The target is a bacterial methionine synthase.

Target sequence: MVKDGLTIVDEYLIPALDVVGRKYERGEIFLPQLIQSAETVKSAFIVIKENMNLEEEKQVSKGKIILATVKGDIHDIGKNIVKIILENYGFDIIDLGKDVPIANIVETAKKENIKLVGLSALMTTTVKSMEDTIKSLRENKVKCKIFVGGAVLNQEYADMIKADYYAKDAQEAVKIAQNLFKDINE

Starting minibinder sequence: SRKEAMLRALTTQLIALGRIFNRIERFVREKFGGDEEAMRQLERLIGVFNEIADLIADMFRKVERSN

Structure prediction before any mutation:
């Protein structure tokens, strides 16, 4: 029952989103049709989740992580996916949202004694905000590691702005967090 | 274990969902970045994809926290 639902997701629902997305990119459907298809997939997920009859237990936090989309940027679904995956691996996420002022990131990192900050930028025009955020964290002597990601980033830009890590996807962000907090908790 | 395999599958599905959406979002912004209607429709799509991600996250928590 639970395995059958996961099989449906893996073999049908997620691939269907990929197919419909590619049809949209090729001009075969329009954005309203893509939205309608995504709504249908969502409805199927609701049914699958409702047929999962599992009881929950408490979990112990592995550590706190700040996630933020830099000032001047509008939104980042990739950051939301990273947040969800990190939460699923047991981390407490302080998600500051989008268009986050540098001072807010610095103040929260100090207040919560944060050891890891994740920054994302979606536009080339906001990479400067990311660099300024990193500089401000360093100047305020915040003892945290910083990873960066987003559609306009690569390893070379991450090195130029002096980030500690570049995460090309959520899987790499999880590895960074797990390794960092493993070392801290040893 | 069966539990660990299920958790890995759900994580893989979240990553795939993110990859699919990131490709679509980039396409819309590159081709229609100045079009307010397209951006409004993109915001609706973001909302639906976030809801799907939340559903997968709920499934993950149910599996992880199960006996």
């Amino acid at each position: 029952m639970v395995k059958d639902g996961l099989t449906i997701v893996d073999e049908y629902l997620i691939p269907a989103l990929d197919v419909v997305g590619r049809k949209y990119e090729r001009g075969e459907i329009f954005l309203p049709q893509l939205i309608q298809s995504a709504e249908t997939v969502k409805s199927a997920f609701i049914v699958i989740k409702e047929n999962m009859n599992l009881e929950e237990e408490k979990q112990v936090s592995k550590g706190k992580i700040i996630l933020a989309t830099v000032k001047g940027d509008i939104h980042d679904i990739g950051k939301n996916i990273v947040k969800i995956i990190l939460e699923n691996y047991g981390f407490d996420i302080i998600d500051l949202g989008k268009d986050v002022p540098i001072a807010n990131i610095v103040e929260t990192a100090k207040k919560e004694n944060i050891k890891l900050v994740g920054l994302s930028a979606l536009m080339t025009t906001t990479v400067k905000s990311m660099e300024d955020t990193i500089k401000s964290l360093r100047e305020n002597k915040v003892k945290c590691k910083i990873f960066v990601g987003g559609a306009v980033l690569n390893q070379e830009y991450a090195d130029m702005i002096k980030a500690d890590y570049y995460a090309k996807d959520a899987q790499e962000a999880v590895k960074i967090a797990q390794n960092l907090f493993k070392d801290i908790n040893e | 274990s069966r539990k660990e395999a299920m958790l890995r599958a759900l994580t893989t599905q979240l990553i795939a969902l993110g990859r699919i959406f990131n490709r679509i979002e980039r396409f819309v912004r590159e081709k229609f970045g100045g079009d307010e209607e397209a951006m409004r429709q993109l915001e609706r799509l973001i909302g639906v994809f976030n809801e799907i991600a939340d559903l997968i996250a709920d499934m993950f928590r149910k599996v992880e926290r199960s006996n």

All structures and outcomes here come from comparing computed models of the complex, not from measurements.

In the binder's second helix, Q41 rests against target L31 and P32, while A53 grazes target I84. Is the Q41E/A53S variant predicted to bind less well than its parent, the starting sequence?

Result: No, about as well, and the parent sequence is kept. E41 touches target L31 and I35, while binder R44 loses I35, and S53 only skims the target. The contacts seem merely to be redistributed.

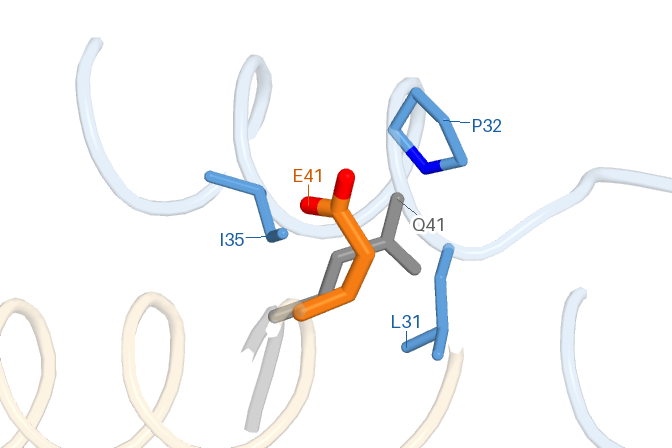
Q41E is shown with the old side chain in gray, the new in orange, and target L31, P32 and I35 in blue. In every panel, a dashed line is a polar contact in that particular model; some don't hold up in repeat predictions, and the text doesn't count them.

Binder Q13, in the first helix, hydrogen-bonds to the backbone of target L6 and touches target V9, D10 and I14. Binder L45, in the second, meets target L34 and I35. Does Q13A/L45F improve predicted binding, or is it a liability?

Result: It improves predicted binding, and both mutations join the parent sequence. A13 keeps only faint contacts, but F45 adds target A38. The ring may fill this hydrophobic patch better, although neither mutation is tested alone.

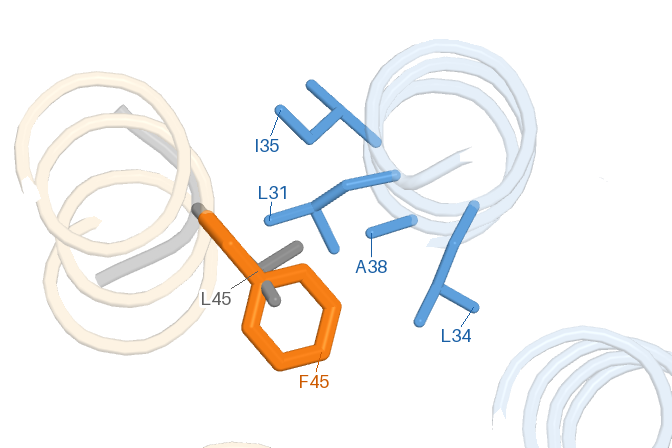
L45F is shown beside target L31, L34, I35 and A38.

In the first helix, binder F21 now lies against target L17 and A38. Does F21E render the binder less effective in the model?

Result: No, more effective, and the mutation is carried forward. E21 touches target I77, and binder F49 takes up target L17. No salt bridge appears, so the gain may come from relieving crowding among the binder's aromatic rings.

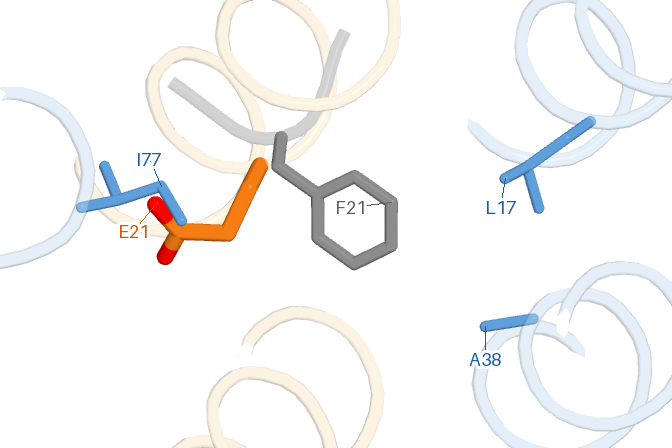
F21E is shown with target L17, A38 and I77.

Binder N50, in the second helix, brushes target I77 and N80. Is the N50W variant expected to bind less well than the parent sequence?

Result: Yes, less well, so it is dropped. W50 settles against target N80, but binder A9 loses target L6, and binder A13 loses its backbone hydrogen bond to target D10. The bulky indole may shift how the binder sits.

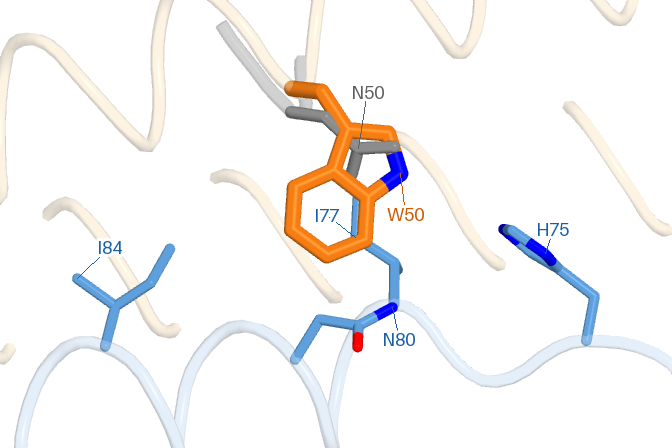
N50W appears with target H75, I77, N80 and I84.

Binder L14, in the first helix, contacts target I81 and I84, and R61, in the second, forms a salt bridge with target E56. Does L14F/R61K help or hinder predicted binding?

Result: Neither; it's neutral, and the parent sequence stays. F14 keeps both isoleucines, suggesting room for a ring. K61 loses the bridge and only grazes target E87.

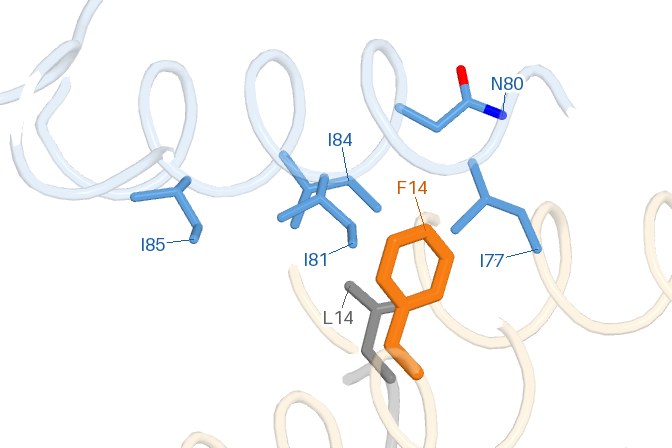
L14F is shown among target I77, N80, I81, I84 and I85.

Early in the first helix, binder L10 leans on target L6. Does L10I make the binder less effective in the model?

Result: Yes, less effective, and L10 is retained. I10 still touches target L6, so the contacts do not explain the loss. Branching closer to the backbone may suit this helical site less well.

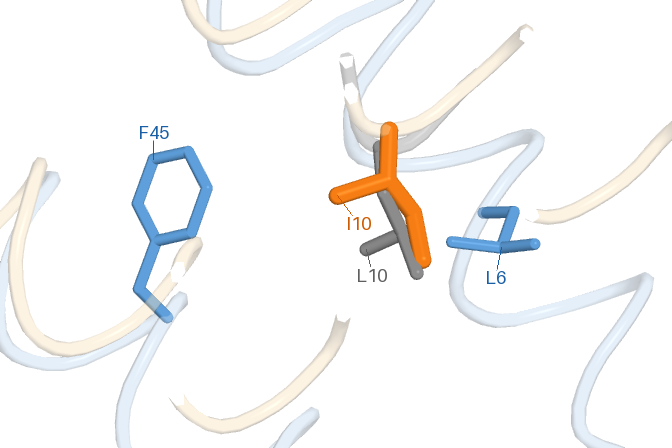
L10I is shown near target L6 and F45.

Late in the first helix, binder F27 lies against target Y24 and E25, and binder F32 skims that same tyrosine. Is the F27Y/F32Y variant predicted to bind less well than the parent sequence?

Result: Yes, less well, and it is set aside. Y27 adds a hydrogen bond to the backbone of target E25, while Y32 stays peripheral. Binder I24 loses target L34, among other losses that may outweigh the new bond.

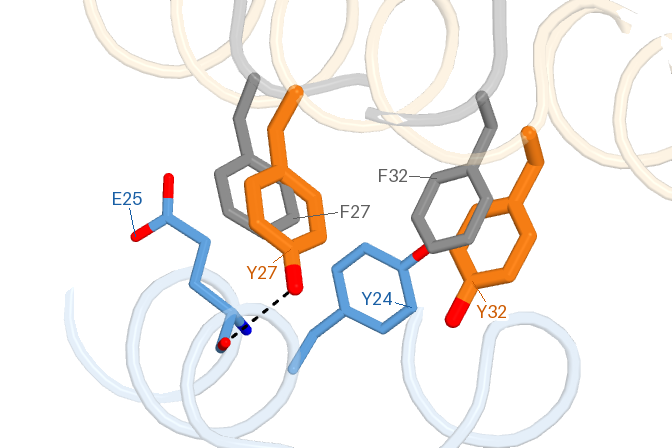
F27Y/F32Y is shown with target Y24 and E25.

Binder L17, midway along the first helix, touches target I14, while binder K62 sits near the like charge of target K49. Does L17Y/K62D improve predicted binding, or is it a liability?

Result: It's a large liability, and the parent sequence stands. Y17 hydrogen-bonds to the backbone of target L13 and I14 and also reaches target L17, V41 and F45. D62 hardly engages the target. The ring may overfill its space despite the added contacts, though either mutation could be responsible.

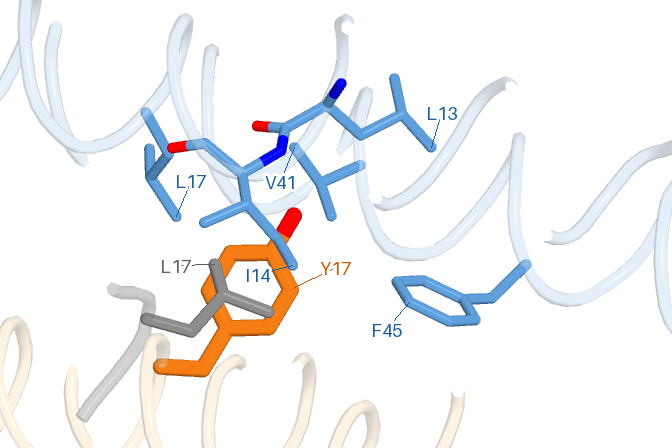
L17Y appears among target L13, I14, L17, V41 and F45.

In the second helix, binder V48 meets target A38 and E39, and binder A53 has no steady partner. Does V48R/A53L weaken modelled binding?

Result: Yes, and neither mutation is kept. R48 forms a salt bridge with target E39 but loses A38, while L53 reaches target I77, I81 and I84. The bridge may not repay the lost packing, or leucine may crowd the interface.

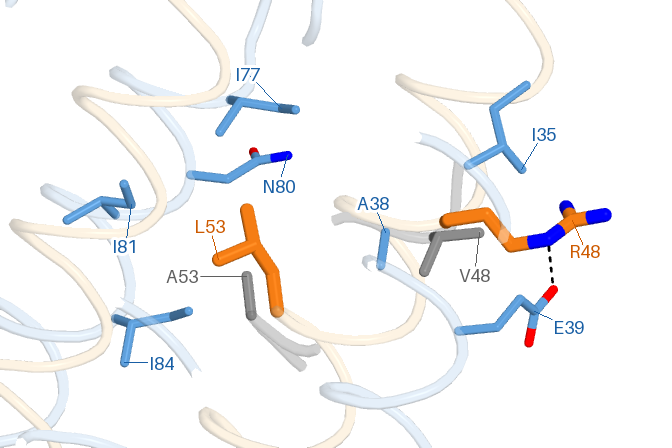
V48R/A53L is shown with target I35, A38, E39, I77, N80, I81 and I84.

Binder E21 touches target I77, and binder R44, in the second helix, touches target I35. Is the E21L/R44E variant expected to bind less well than the parent sequence?

Result: Yes, less well, so it is discarded. E44 keeps target I35, but L21 only brushes target I77, and binder F49 loses target L17. Looser packing or the charge reversal could account for this.

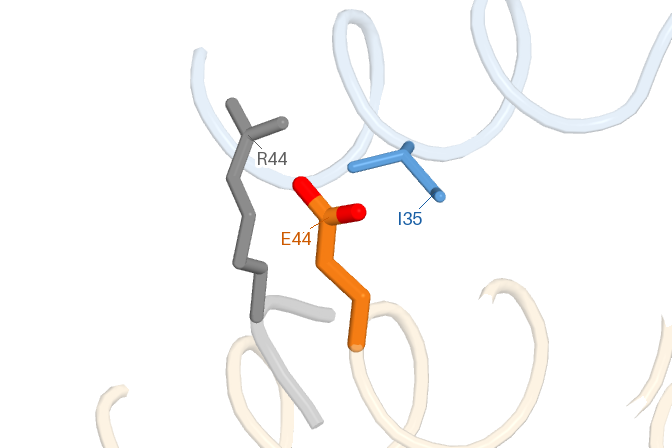
R44E is shown beside target I35.

At opposite ends of the first helix, binder A5 makes no lasting contact and binder F32 grazes target Y24. Is A5S/F32V a gain or a liability for predicted binding?

Result: Neither, and the parent sequence is unchanged. Neither new residue holds a steady contact, which suggests that these peripheral positions contribute little.

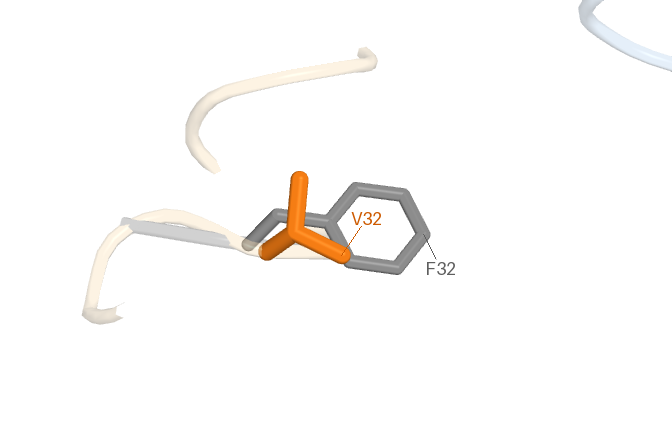
F32V is shown with the old binder laid onto the new pose and no target residue close enough to draw.

Binder L10 rests on target L6, and binder F27 on target Y24 and E25. Does L10F/F27L render the binder less effective in the model?

Result: Yes, far less effective, and it is dropped. Both positions keep their partners, but binder L14 loses target I81 and binder A13 its bond to target D10. The altered shapes may unsettle the first helix; their separate effects are unknown.

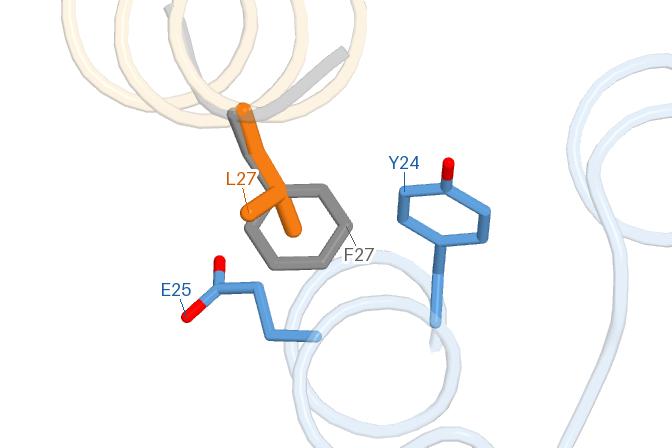
F27L is shown against target Y24 and E25.

Binder I24, in the first helix, nestles among target G21, Y24, E25 and L34, while binder Q41 meets target L31 and P32. Is the I24Y/Q41D variant predicted to bind less well than the parent sequence?

Result: Yes, far less well, so the parent remains. The new tyrosine hydrogen-bonds to the backbone of target G21 but loses target E25, and D41 loses target P32. Since Q41E was tolerated in an earlier pair, an oversized ring over the glycine is a plausible but unproven cause.

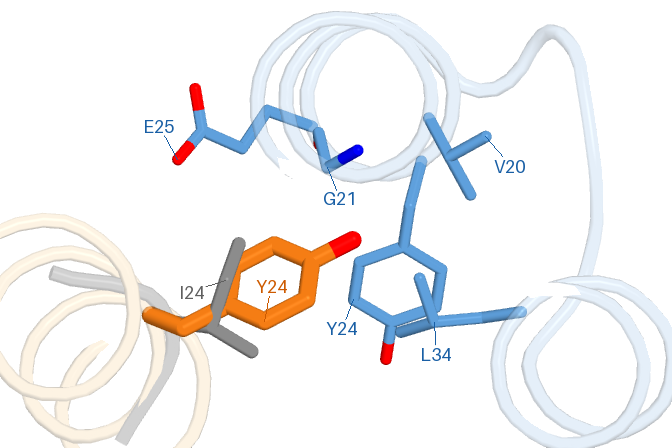
I24Y appears with target V20, G21, Y24, E25 and L34.

Binder E25, in the first helix, lies against target H75. Does E25H improve predicted binding, or is it a liability?

Result: It's a liability, and glutamate stays. H25 has no steady contact with the target. Glutamate's reach and negative charge probably make it a better partner for the target's histidine.

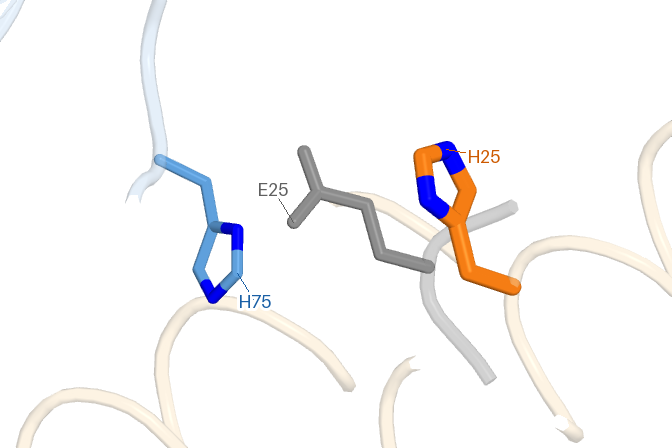
E25H is shown near target H75.

Binder L17 contacts target I14, and binder E25 contacts target H75. Does L17F/E25N make the binder less effective in the model?

Result: Yes, much less effective, and it is not kept. F17 additionally reaches target L17, V41 and F45, while N25 scarcely meets target H75. This echoes the earlier ring at position 17 and the earlier loss of glutamate at 25, so both may contribute.

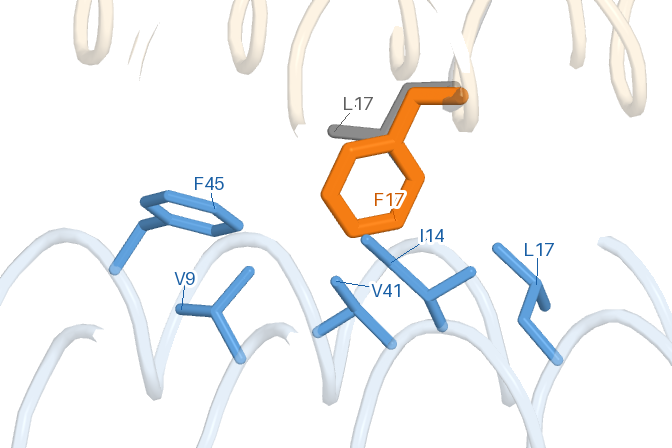
L17F is shown among target V9, I14, L17, V41 and F45.

Binder M59, late in the second helix, lies across target F45, I48, K49 and M52, and binder E25 still meets target H75. Is the E25D/M59E variant expected to bind less well than the parent sequence?

Result: Yes, less well, and it is set aside. D25 hydrogen-bonds to target H75, and E59 forms a salt bridge with target K49 but loses I48. Binder I52 also loses target F45. Placing a charge in this largely hydrophobic patch may cost more than the polar bonds return.

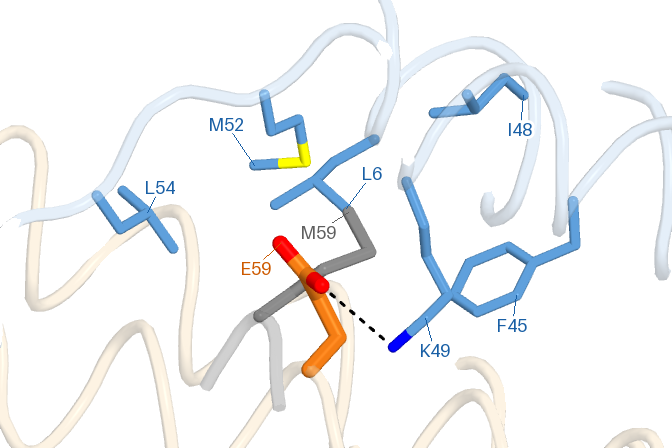
M59E appears with target L6, F45, I48, K49, M52 and L54.

Near the end of the second helix, binder F60 and E64 both touch target N88. Does F60N/E64V help or hinder predicted binding?

Result: It helps, and the variant becomes the parent sequence. N60 hydrogen-bonds to target N88 and touches target I84. V64 rests against target E87 and N88, and its backbone bonds to target Q59. The pair may seat the helix end better on this partly polar surface.

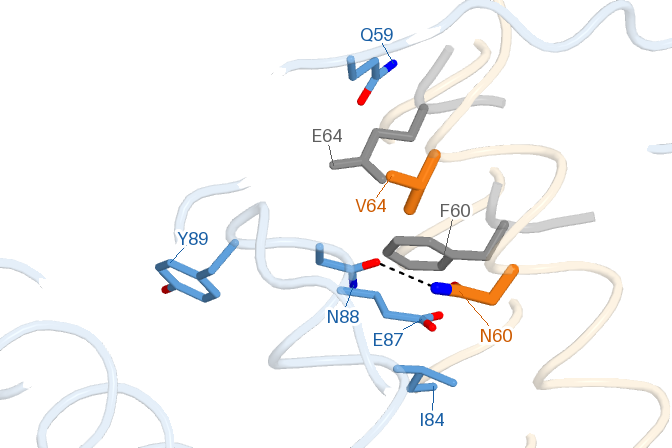
F60N/E64V is shown with target Q59, I84, E87, N88 and Y89.

Binder V48 sits against target A38 and E39. Does V48I render the binder less effective in the model?

Result: No; about equally effective, so valine stays. The isoleucine keeps both partners and adds target I35, so an extra methyl group apparently fits without clear benefit.

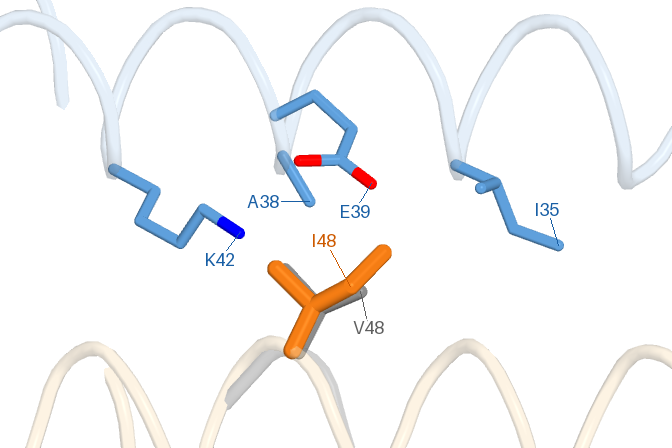
V48I is shown beside target I35, A38, E39 and K42.

The best design overall carries Q13A/F21E/L45F/F60N/E64V and is predicted to bind far better than the start.

Final sequence: SRKEAMLRALTTALIALGRIENRIERFVREKFGGDEEAMRQLERFIGVFNEIADLIADMNRKVVRSN

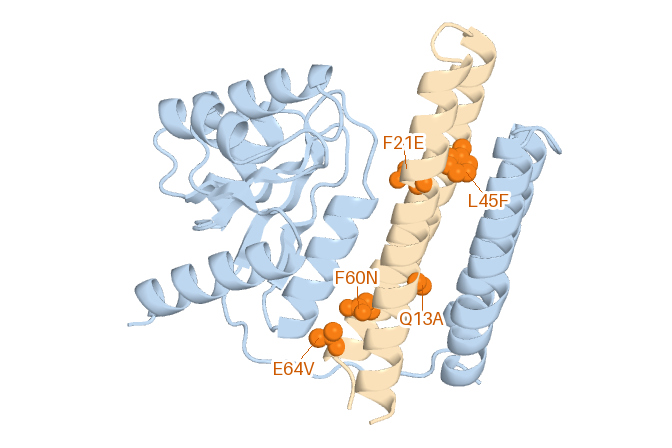
The final complex is shown with the target pale blue, the binder pale orange, and side chains that differ from the start as orange spheres.

The predictions favor a first helix with closely fitted hydrophobic side chains: leucine at 10 against target L6, leucine at 17 against target I14, isoleucine at 24 over target G21, and phenylalanine at 27 against target Y24. They prefer glutamate at 21, and at 25 beside target H75. Binder R23, never varied, forms salt bridges with target D18 and E25.

In the second helix, the favored design places phenylalanine at 45 against target L34 and I35, valine or isoleucine at 48, and methionine at 59. Binder F49, I52, L55 and I56 extend this hydrophobic face, while binder E51 and D58 pair with target K42 and K49, though none of these is varied. Asparagine at 60 and valine at 64 are favored together near target N88.

The predictions disfavor isoleucine at binder position 10, histidine at 25 and tryptophan at 50. The largest predicted losses all involve a new aromatic ring at 10, 17 or 24, always alongside a second mutation. Overall, they favor side chains sized to the available space over added bulk, or polar bonds gained at the expense of packing.